Two helices end side by side at this site and run out into loops, so a binder faces a mixed chemical problem: a methionine and an isoleucine to cover, exposed backbone at the helix ends, and a rim of lysines with an aspartate among them. The target is a LuxR family two component transcriptional regulator from Chitinophagaceae, and the binder is a nanobody (VHH). Every structure and binding effect here is computed, so treat each as a plausible estimate that no experiment has checked.

Target sequence: MKIILADDHNVLRKGLIMILEKAFPSAEIEEVSEGTDLIKKVMKQKWDIIISDISMPGLSGIDAIKQIKDISPHIPILVLSTHAPEQYALRAIRAGASGYLTKESAPEELLTAINTLLRGKKYITPEVAEILAEAYGDDFEKAPHEQLSDREFQVLQLIIKGKTISEISEALSLSVNTISTYKARILSKMHVHNNAELIKYAIDNNLM

Starting nanobody: EVQLVESGGGLVQAGGSLRLSCVASGITISDRSMAWYRQPPGNERDWVATIYRGTILYADSVKGRFTVSRDNAKNTLYLQMNSLEPEDTATYYCWDSRSNIWGQGTLVTVSS

In silico complex, binder last:
């Protein structure tokens, strides 16, 4: 098993290597401290796991992930970061990362993450899962209207019937401002800009 | 299916030249990361060179003597080996990193 650890923080990197050597005594573990050196190592041989800091000197961490996935798309990449997951976890996962750890939690979570990745699964902590769920709010296989909340769907149905915001406000006993907020959310989740596009969507998906 | 087939190996005298070919099928080699490795008798495989898009990396032991190129029309990767020495004696393999597929290898023997 071949593992490469890319991090410019020497003490943490050495500590993580000790953890990996104890857990995987037959593993070949290499270390680099720059993004360009990581890419060169990936060009020169196959790796089973890549563990990479997002904030290394040289090539940006996001661009490094993208290049690695272009060179060898099946190698799992575990990202390490000092940054709050809200800022970088989504970007890292979108670029092709298989997991995200903070450097603070890495000594305690590393082996669990590695074992998850070796099973072909992504390592997503509950905190990162909440961030991903909030950022997307949808299921790839679900139709857009199926991703609406129950209240949003009620408002959609009344819009399709031609009710005004005032009429919807009265029907649902909610303020006009509340209905306008729901309409904005519906337009966003449905990827449309106006009622005419909503009605077209409804016709095309047999909601009328 | 992905297949890589090396050819062009043989016996050559020290100071001589050979050109190895790796014909690919099941993939298009343009823009892919592809590499040459060699396995000296009784030793492990050693990295020789990698091409990825416009970048070529060489092992220090072959810099200036070996040249990698590819012909996209023939879907073929080449290794031009000049100024060959006995220590270059090995079975040479091509490798596609994306599929993790190896060729069967071609033997190069350099006599003194």
């Amino acid at each position: 098993m071949k593992i490469i650890l890319a991090d410019d923080h020497n003490v943490l990197r050495k500590g993580l290597i000790m953890i990996l050597e104890k857990a995987f005594p037959s593993a070949e573990i290499e270390e680099v401290s720059e993004g360009t050196d990581l890419i060169k190592k990936v060009m020169k041989q196959k790796w089973d796991i890549i563990i990479s800091d997002i904030s290394m000197p040289g090539l940006s961490g996001i661009d490094a992930i993208k290049q690695i996935k272009d060179i060898s798309p099946h190698i799992p990449i575990l990202v390490l970061s000092t940054h709050a997951p809200e800022q970088y976890a989504l970007r890292a996962i979108r670029a092709g990362a298989s997991g995200y750890l903070t450097k603070e939690s890495a000594p305690e979570e590393l082996l669990t993450a590695i074992n998850t990745l070796l099973r072909g699964k992504k390592y997503i902590t509950p905190e990162v899962a909440e961030i991903l769920a909030e950022a997307y709010g949808d299921d790839f296989e679900k139709a857009p209207h199926e991703q609406l909340s129950d209240r949003e769907f009620q408002v959609l149905q009344l819009i399709i019937k031609g009710k005004t915001i005032s009429e919807i406000s009265e029907a649902l006993s909610l303020s006009v401002n509340t209905i306008s907020t729901y309409k904005a959310r519906i337009l966003s989740k449905m990827h449309v800009h106006n009622n005419a596009e909503l009605i077209k969507y409804a016709i095309d998906n047999n909601l009328m | 299916e992905v297949q890589l087939v090396e050819s062009g190996g043989g016996l050559v005298q020290a100071g001589g030249s050979l050109r190895l070919s790796c014909v690919a099928s099941g993939i298009t080699i343009s823009d892919r990361s592809m590499a040459w490795y060699r396995q000296p008798p009784g030793n492990e495989r050693d990295w020789v060179a990698t091409i990825y898009r416009g970048t070529i990396l060489y092992a220090d032991s072959v810099k200036g003597r070996f040249t990698v190129s590819r012909d996209n029309a023939k879907n073929t990767l080449y290794l031009q080996m000049n100024s060959l020495e006995p220590e270059d004696t090995a079975t040479y393999y091509c490798w596609d990193s994306r599929s993790n597929i190896w060729g069967q290898g071609t033997l190069v023997t350099v006599s003194s």

In the starting model, the nanobody's CDR2 lies over target M43 and reaches target D70, while CDR1 touches target I71. CDR3 spans the target loops carrying K46 and P73, and the binder's framework residues Y37 and W47 meet target K44. Each mutant is made from the running best and compared with it, beginning with this design.

S33L, in CDR1, makes predicted binding much weaker. The original serine rests against target I71, and with leucine the nanobody can no longer be placed with confidence. Leucine next to isoleucine sounds like a good hydrophobic match, but there may be too little room for it.

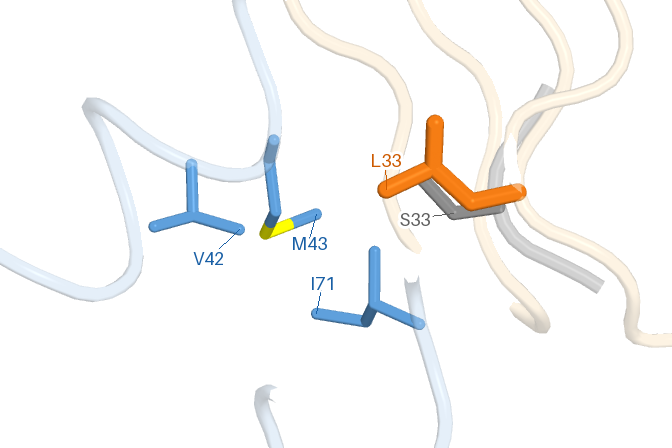
S33L near target V42, M43 and I71, with the old side chain in gray, the new one in orange and target residues in blue. These views use one predicted model apiece and draw its polar contacts as dashes; the text follows the consensus of the predictions, so the two can differ.

S33R also ranks far lower. Arginine replaces the small contact with target I71 by a long, charged side chain, and no reliable complex emerges. Crowding could be responsible, as could repulsion from target K44 and K46, but without a trustworthy pose both are guesses.

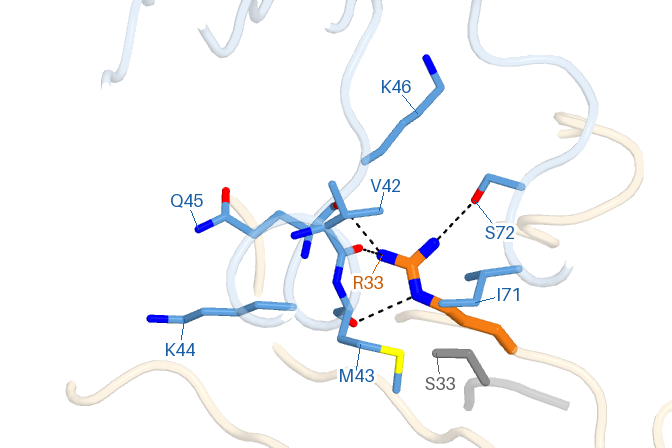
S33R with target residues V42 through K46, I71 and S72.

In CDR2, Y52K underperforms badly in silico. The tyrosine covers target M43 and I71 and hydrogen bonds to target D70, whereas the lysine mutant has no dependable binding mode. Lysine could in principle pair with the aspartate, but it probably cannot replace a broad ring over the hydrophobic patch.

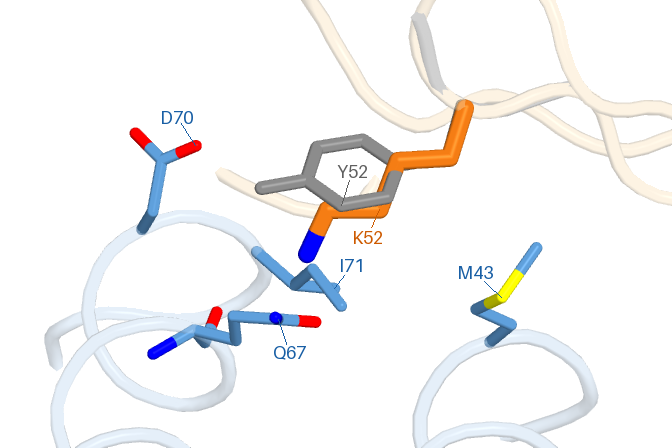
Y52K laid onto the earlier design's pose, beside target M43, Q67, D70 and I71.

With L57Y, the modelled interaction gets much weaker. This CDR2 leucine lies against target K40 and M43, a suitable place for an aliphatic group given the hydrocarbon stem of lysine. Tyrosine leaves the docking uncertain, perhaps because its longer, rigid side chain does not fit the same space.

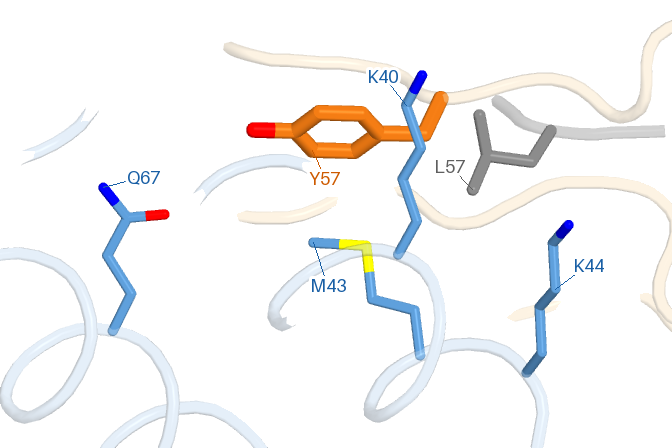
L57Y among target K40, M43, K44 and Q67.

S33A is predicted to impair binding severely. Alanine removes only the hydroxyl from the serine beside target I71, yet the pose again becomes unreliable. Bulk alone therefore cannot explain this position. The hydroxyl may help shape the binder locally, though the contacts with the target do not show why it matters.

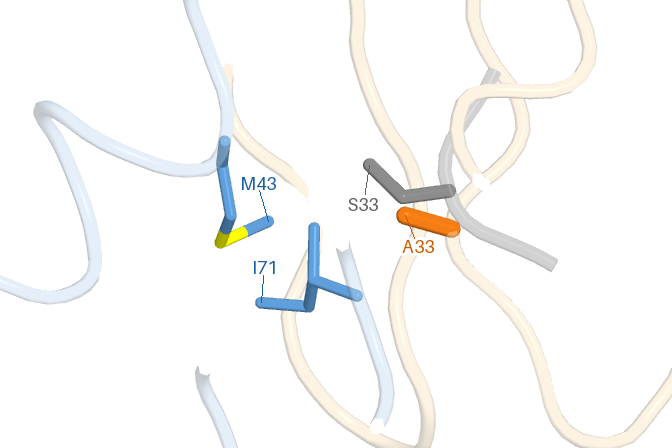
S33A next to target M43 and I71.

R98G, in CDR3, ranks far below the running best, which is still the starting design. The arginine forms a salt bridge with target D70, hydrogen bonds to that residue's backbone and leans on target P73, while its own backbone bonds to that of target I71. Glycine yields no convincing complex. It both deletes the side chain and makes the loop more flexible, and either could contribute.

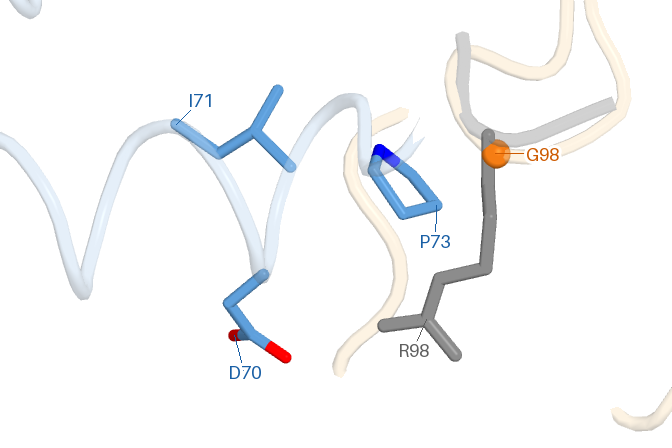
R98G superimposed on the earlier pose, with target D70, I71 and P73.

Predicted binding is stronger with S97H. Serine at this CDR3 position hydrogen bonds to the backbone of target I71. Histidine instead bonds to the backbone of target V42 and Q45 and nestles against M43, Q45, K46 and I71. A ring with polar nitrogens seems well suited to spanning the two helix ends, where hydrophobic side chains and free backbone groups lie close together. S97H is carried forward.

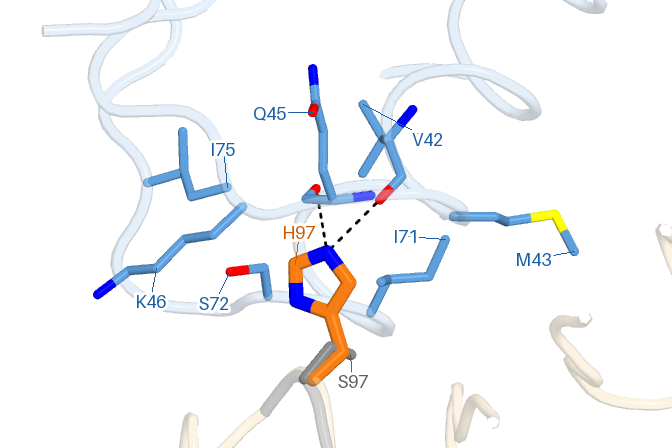
S97H with the old binder laid onto the new pose, near target V42, M43, Q45, K46 and I71.

The double mutant T55I+N100D outperforms that design in silico and becomes the running best. In CDR2, isoleucine keeps the contact that threonine makes with target M43 while offering a more hydrophobic surface. In CDR3, aspartate stays against target K46 as asparagine does, and adds a salt bridge with almost no change of shape. Both mutations make chemical sense, but since they arrive together, neither can be given the credit alone.

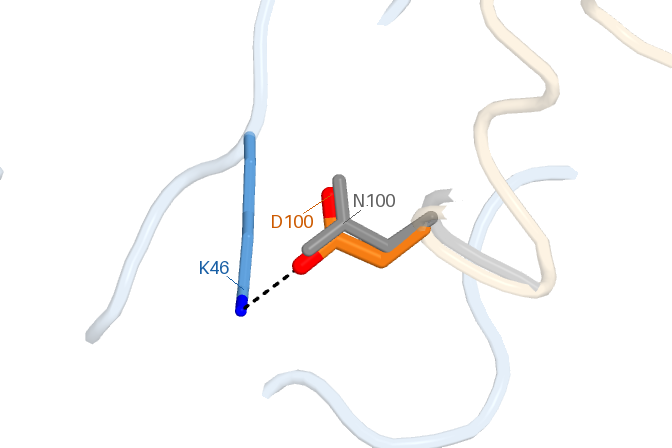
The N100D mutation beside target K46.

S33V+H97M makes the modelled interaction far weaker. It replaces both the serine on target I71 and the histidine whose ring bonds to the backbone of target V42 and Q45, and the resulting pose cannot be trusted. The other substitutions at binder position 33 make valine a reasonable suspect, although the effect of methionine is not separated from it.

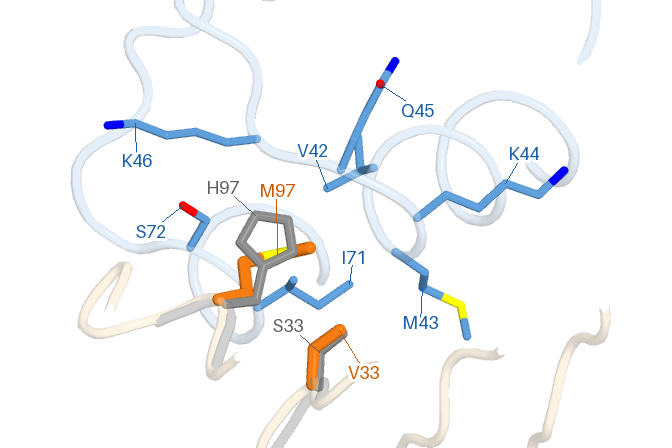
S33V+H97M placed on the earlier pose, with target V42 through K46, I71 and S72.

R98N ranks lower than the running best. Asparagine still touches target P73 but loses the arginine's hydrogen bond to the backbone of target D70. Next door, binder H97 shifts its packing from target Q45 to V42. A short, neutral side chain is probably a poorer partner for an aspartate at the C-terminal end of a helix, where backbone carbonyls also favor positive charge.

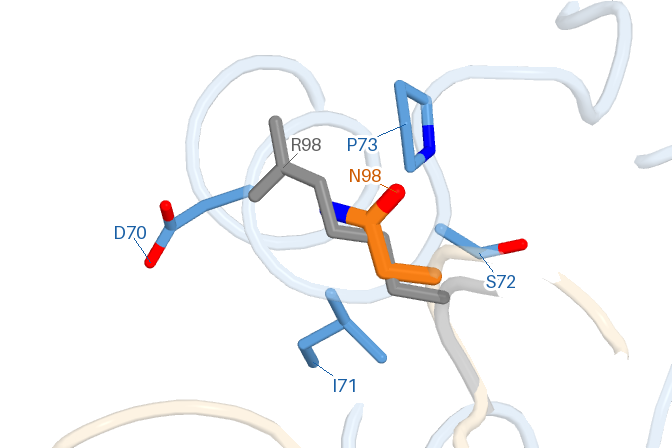
R98N alongside target D70, I71, S72 and P73.

W95M is predicted to impair binding. The CDR3 tryptophan lies against target Q45 and K46, whereas methionine makes no persistent contact with the target. Binder H97 also loses its hydrogen bonds to the backbone of target V42 and Q45, along with its packing against Q45. This suggests that the large ring both covers the target loop and helps hold the histidine in position.

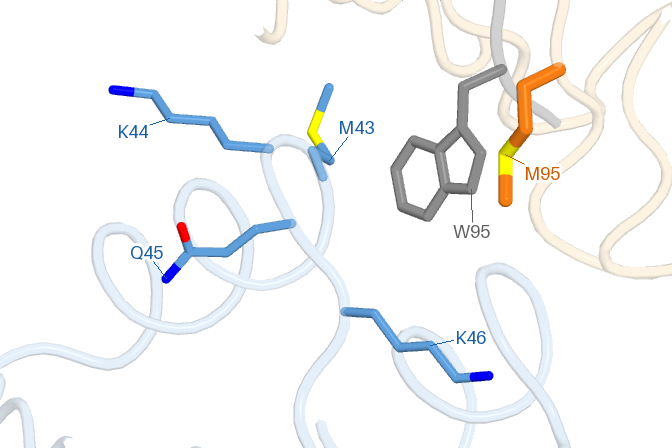
W95M facing target M43, K44, Q45 and K46.

For T50F, in CDR2, predicted binding is far weaker. Threonine sits against target M43 and hydrogen bonds to its backbone, and with phenylalanine the nanobody finds no well-defined placement. The ring cannot make that bond and is probably too large for a spot so close to the target's main chain.

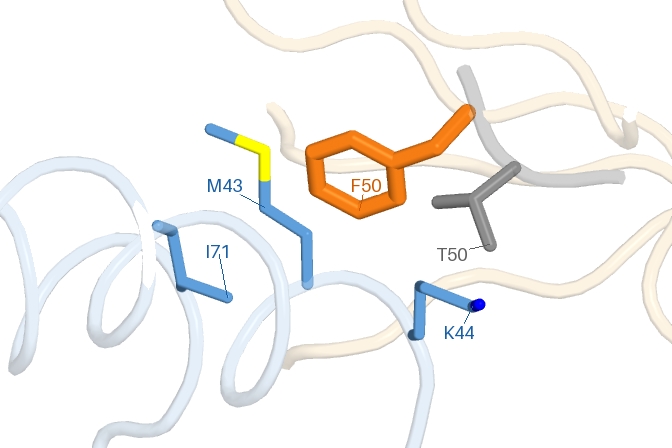
T50F with target M43, K44 and I71.

T50S makes the modelled interaction stronger and joins the running best. Serine keeps both the backbone hydrogen bond and the packing at target M43, and the only contact lost is that of binder H97 against target Q45. The contacts do not explain the gain. Possibly the hydroxyl is the useful part and settles more easily without the methyl group of threonine.

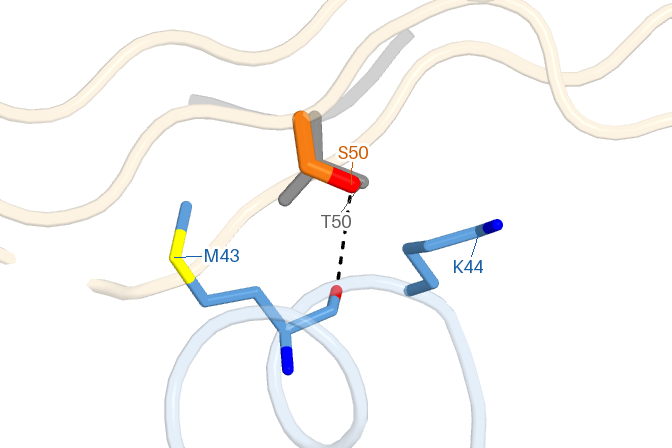
T50S beside target M43 and K44.

D100W underperforms in silico. Tryptophan still lies on target K46, reaches target H74 and hydrogen bonds to target S72, and binder R98 gains a backbone hydrogen bond to H74. However, the salt bridge to K46 disappears, and binder W95 loses contact with target Q45. The added surface apparently does not make up for the missing charge pair and the disturbed neighbor.

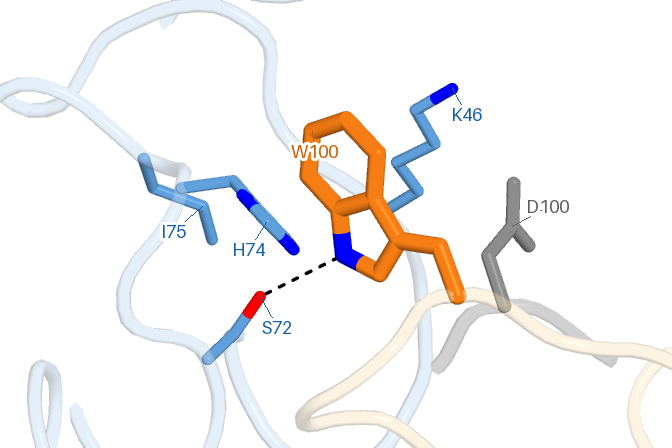
D100W among target K46, S72, H74 and I75.

R98K leaves predicted binding essentially unchanged, so arginine stays. Lysine gives up the salt bridge and hydrogen bond to target D70, keeps the contact with P73 and forms a backbone-to-backbone bond with target I71. Elsewhere, binder H97 gains packing against target V42 and binder Y52 loses it against D70. Taken with the glycine and asparagine mutants, this suggests that a long, positive side chain matters more here than any particular bond to the aspartate.

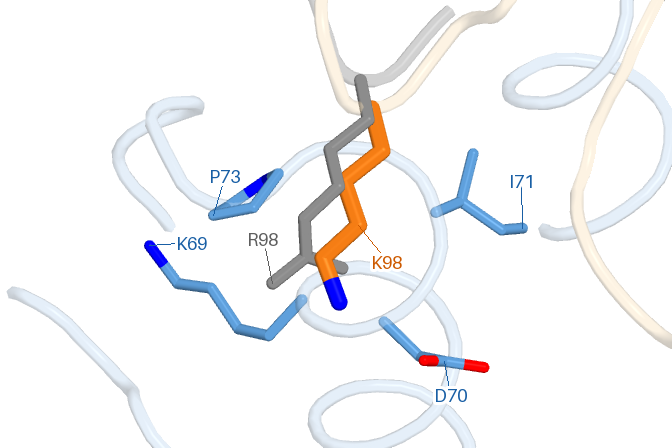
R98K near target K69, D70, I71 and P73.

S50M ranks much lower. Methionine lacks the hydroxyl with which serine bonds to the backbone of target M43, and the complex is no longer confidently modelled. As with phenylalanine, added bulk and lost hydrogen bonding come together, and even a flexible side chain does not seem to be accommodated.

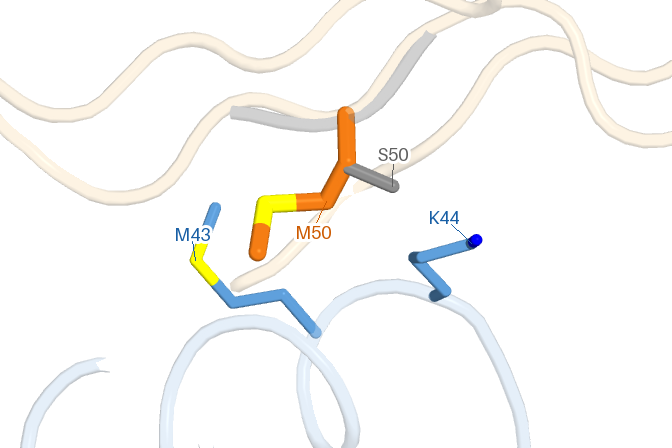
S50M overlaid on the earlier pose, next to target M43 and K44.

D31T, in CDR1, ranks about level with the running best and is not kept. The aspartate has no lasting contact with the target, and threonine only grazes target D70. The position appears too peripheral for this loss of negative charge to matter.

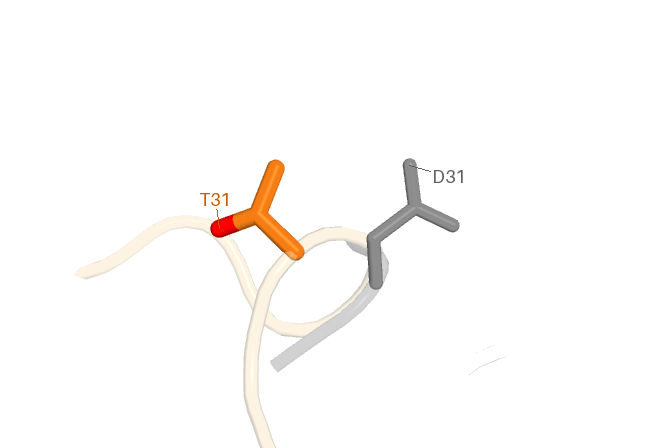
D31T, with no target residue close enough to be drawn.

The reversion H97S makes no appreciable difference to the modelled interaction, and histidine is retained. Serine returns to its hydrogen bond with the backbone of target I71, giving up the bonds to target V42 and Q45 and the packing against M43, K46 and I71. The contacts do not explain why histidine helps earlier yet is dispensable now. One possibility is that the mutations at binder positions 50, 55 and 100 support the pose well enough without it.

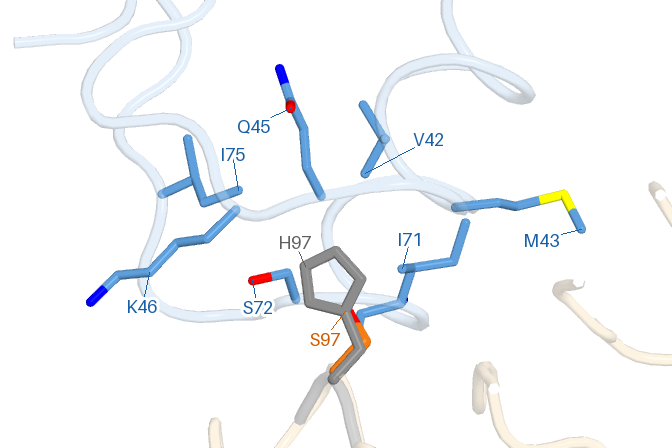
H97S with target V42, M43, Q45, K46 and I71.

The best design overall is T50S+T55I+S97H+N100D, which ranks far higher than the starting nanobody and has a confidently predicted interface.

Its sequence: EVQLVESGGGLVQAGGSLRLSCVASGITISDRSMAWYRQPPGNERDWVASIYRGIILYADSVKGRFTVSRDNAKNTLYLQMNSLEPEDTATYYCWDHRSDIWGQGTLVTVSS

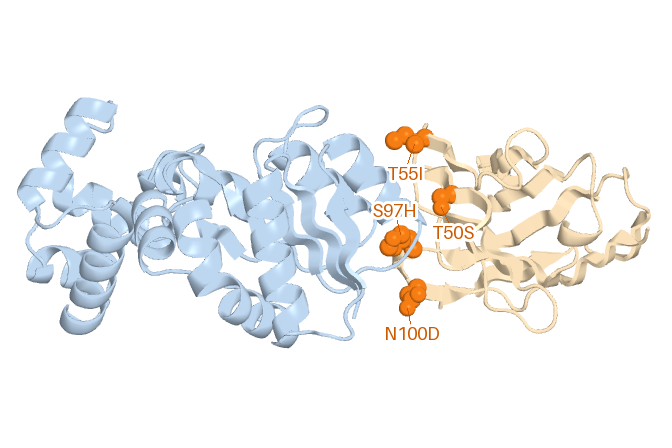
The whole final complex, with the target in pale blue, the binder in pale orange and the side chains that differ from the start as orange spheres.

For this target, the predictions favor a binder that covers M43 and I71 closely and offers hydrogen bonds to the backbone at the helix ends. On the nanobody, that means an aromatic Y52 over the hydrophobic patch, an aliphatic L57 beside it and a small hydroxyl side chain at position 50, with serine ahead of threonine. Binder position 33 favors serine over every replacement tried, and the large ring of W95 suits the target's Q45 and K46 loop. Binder position 97 takes histidine, although serine does about as well once the other mutations are present. Framework residues Y37 and W47 contact target K44 in both the starting and final models, but their importance is untested.

Around the rim, the predictions favor complementary charge: arginine or lysine at binder position 98 near target D70, and aspartate at position 100 opposite target K46. That aspartate's gain over asparagine is seen only together with isoleucine at binder position 55. Binder R53 also pairs with D70 but is never varied. The changes to avoid are large side chains at binder position 50, tyrosine at 57, tryptophan at 100, loss of the rings at 52 or 95, a short neutral residue at 98 and replacement of S33, even by alanine.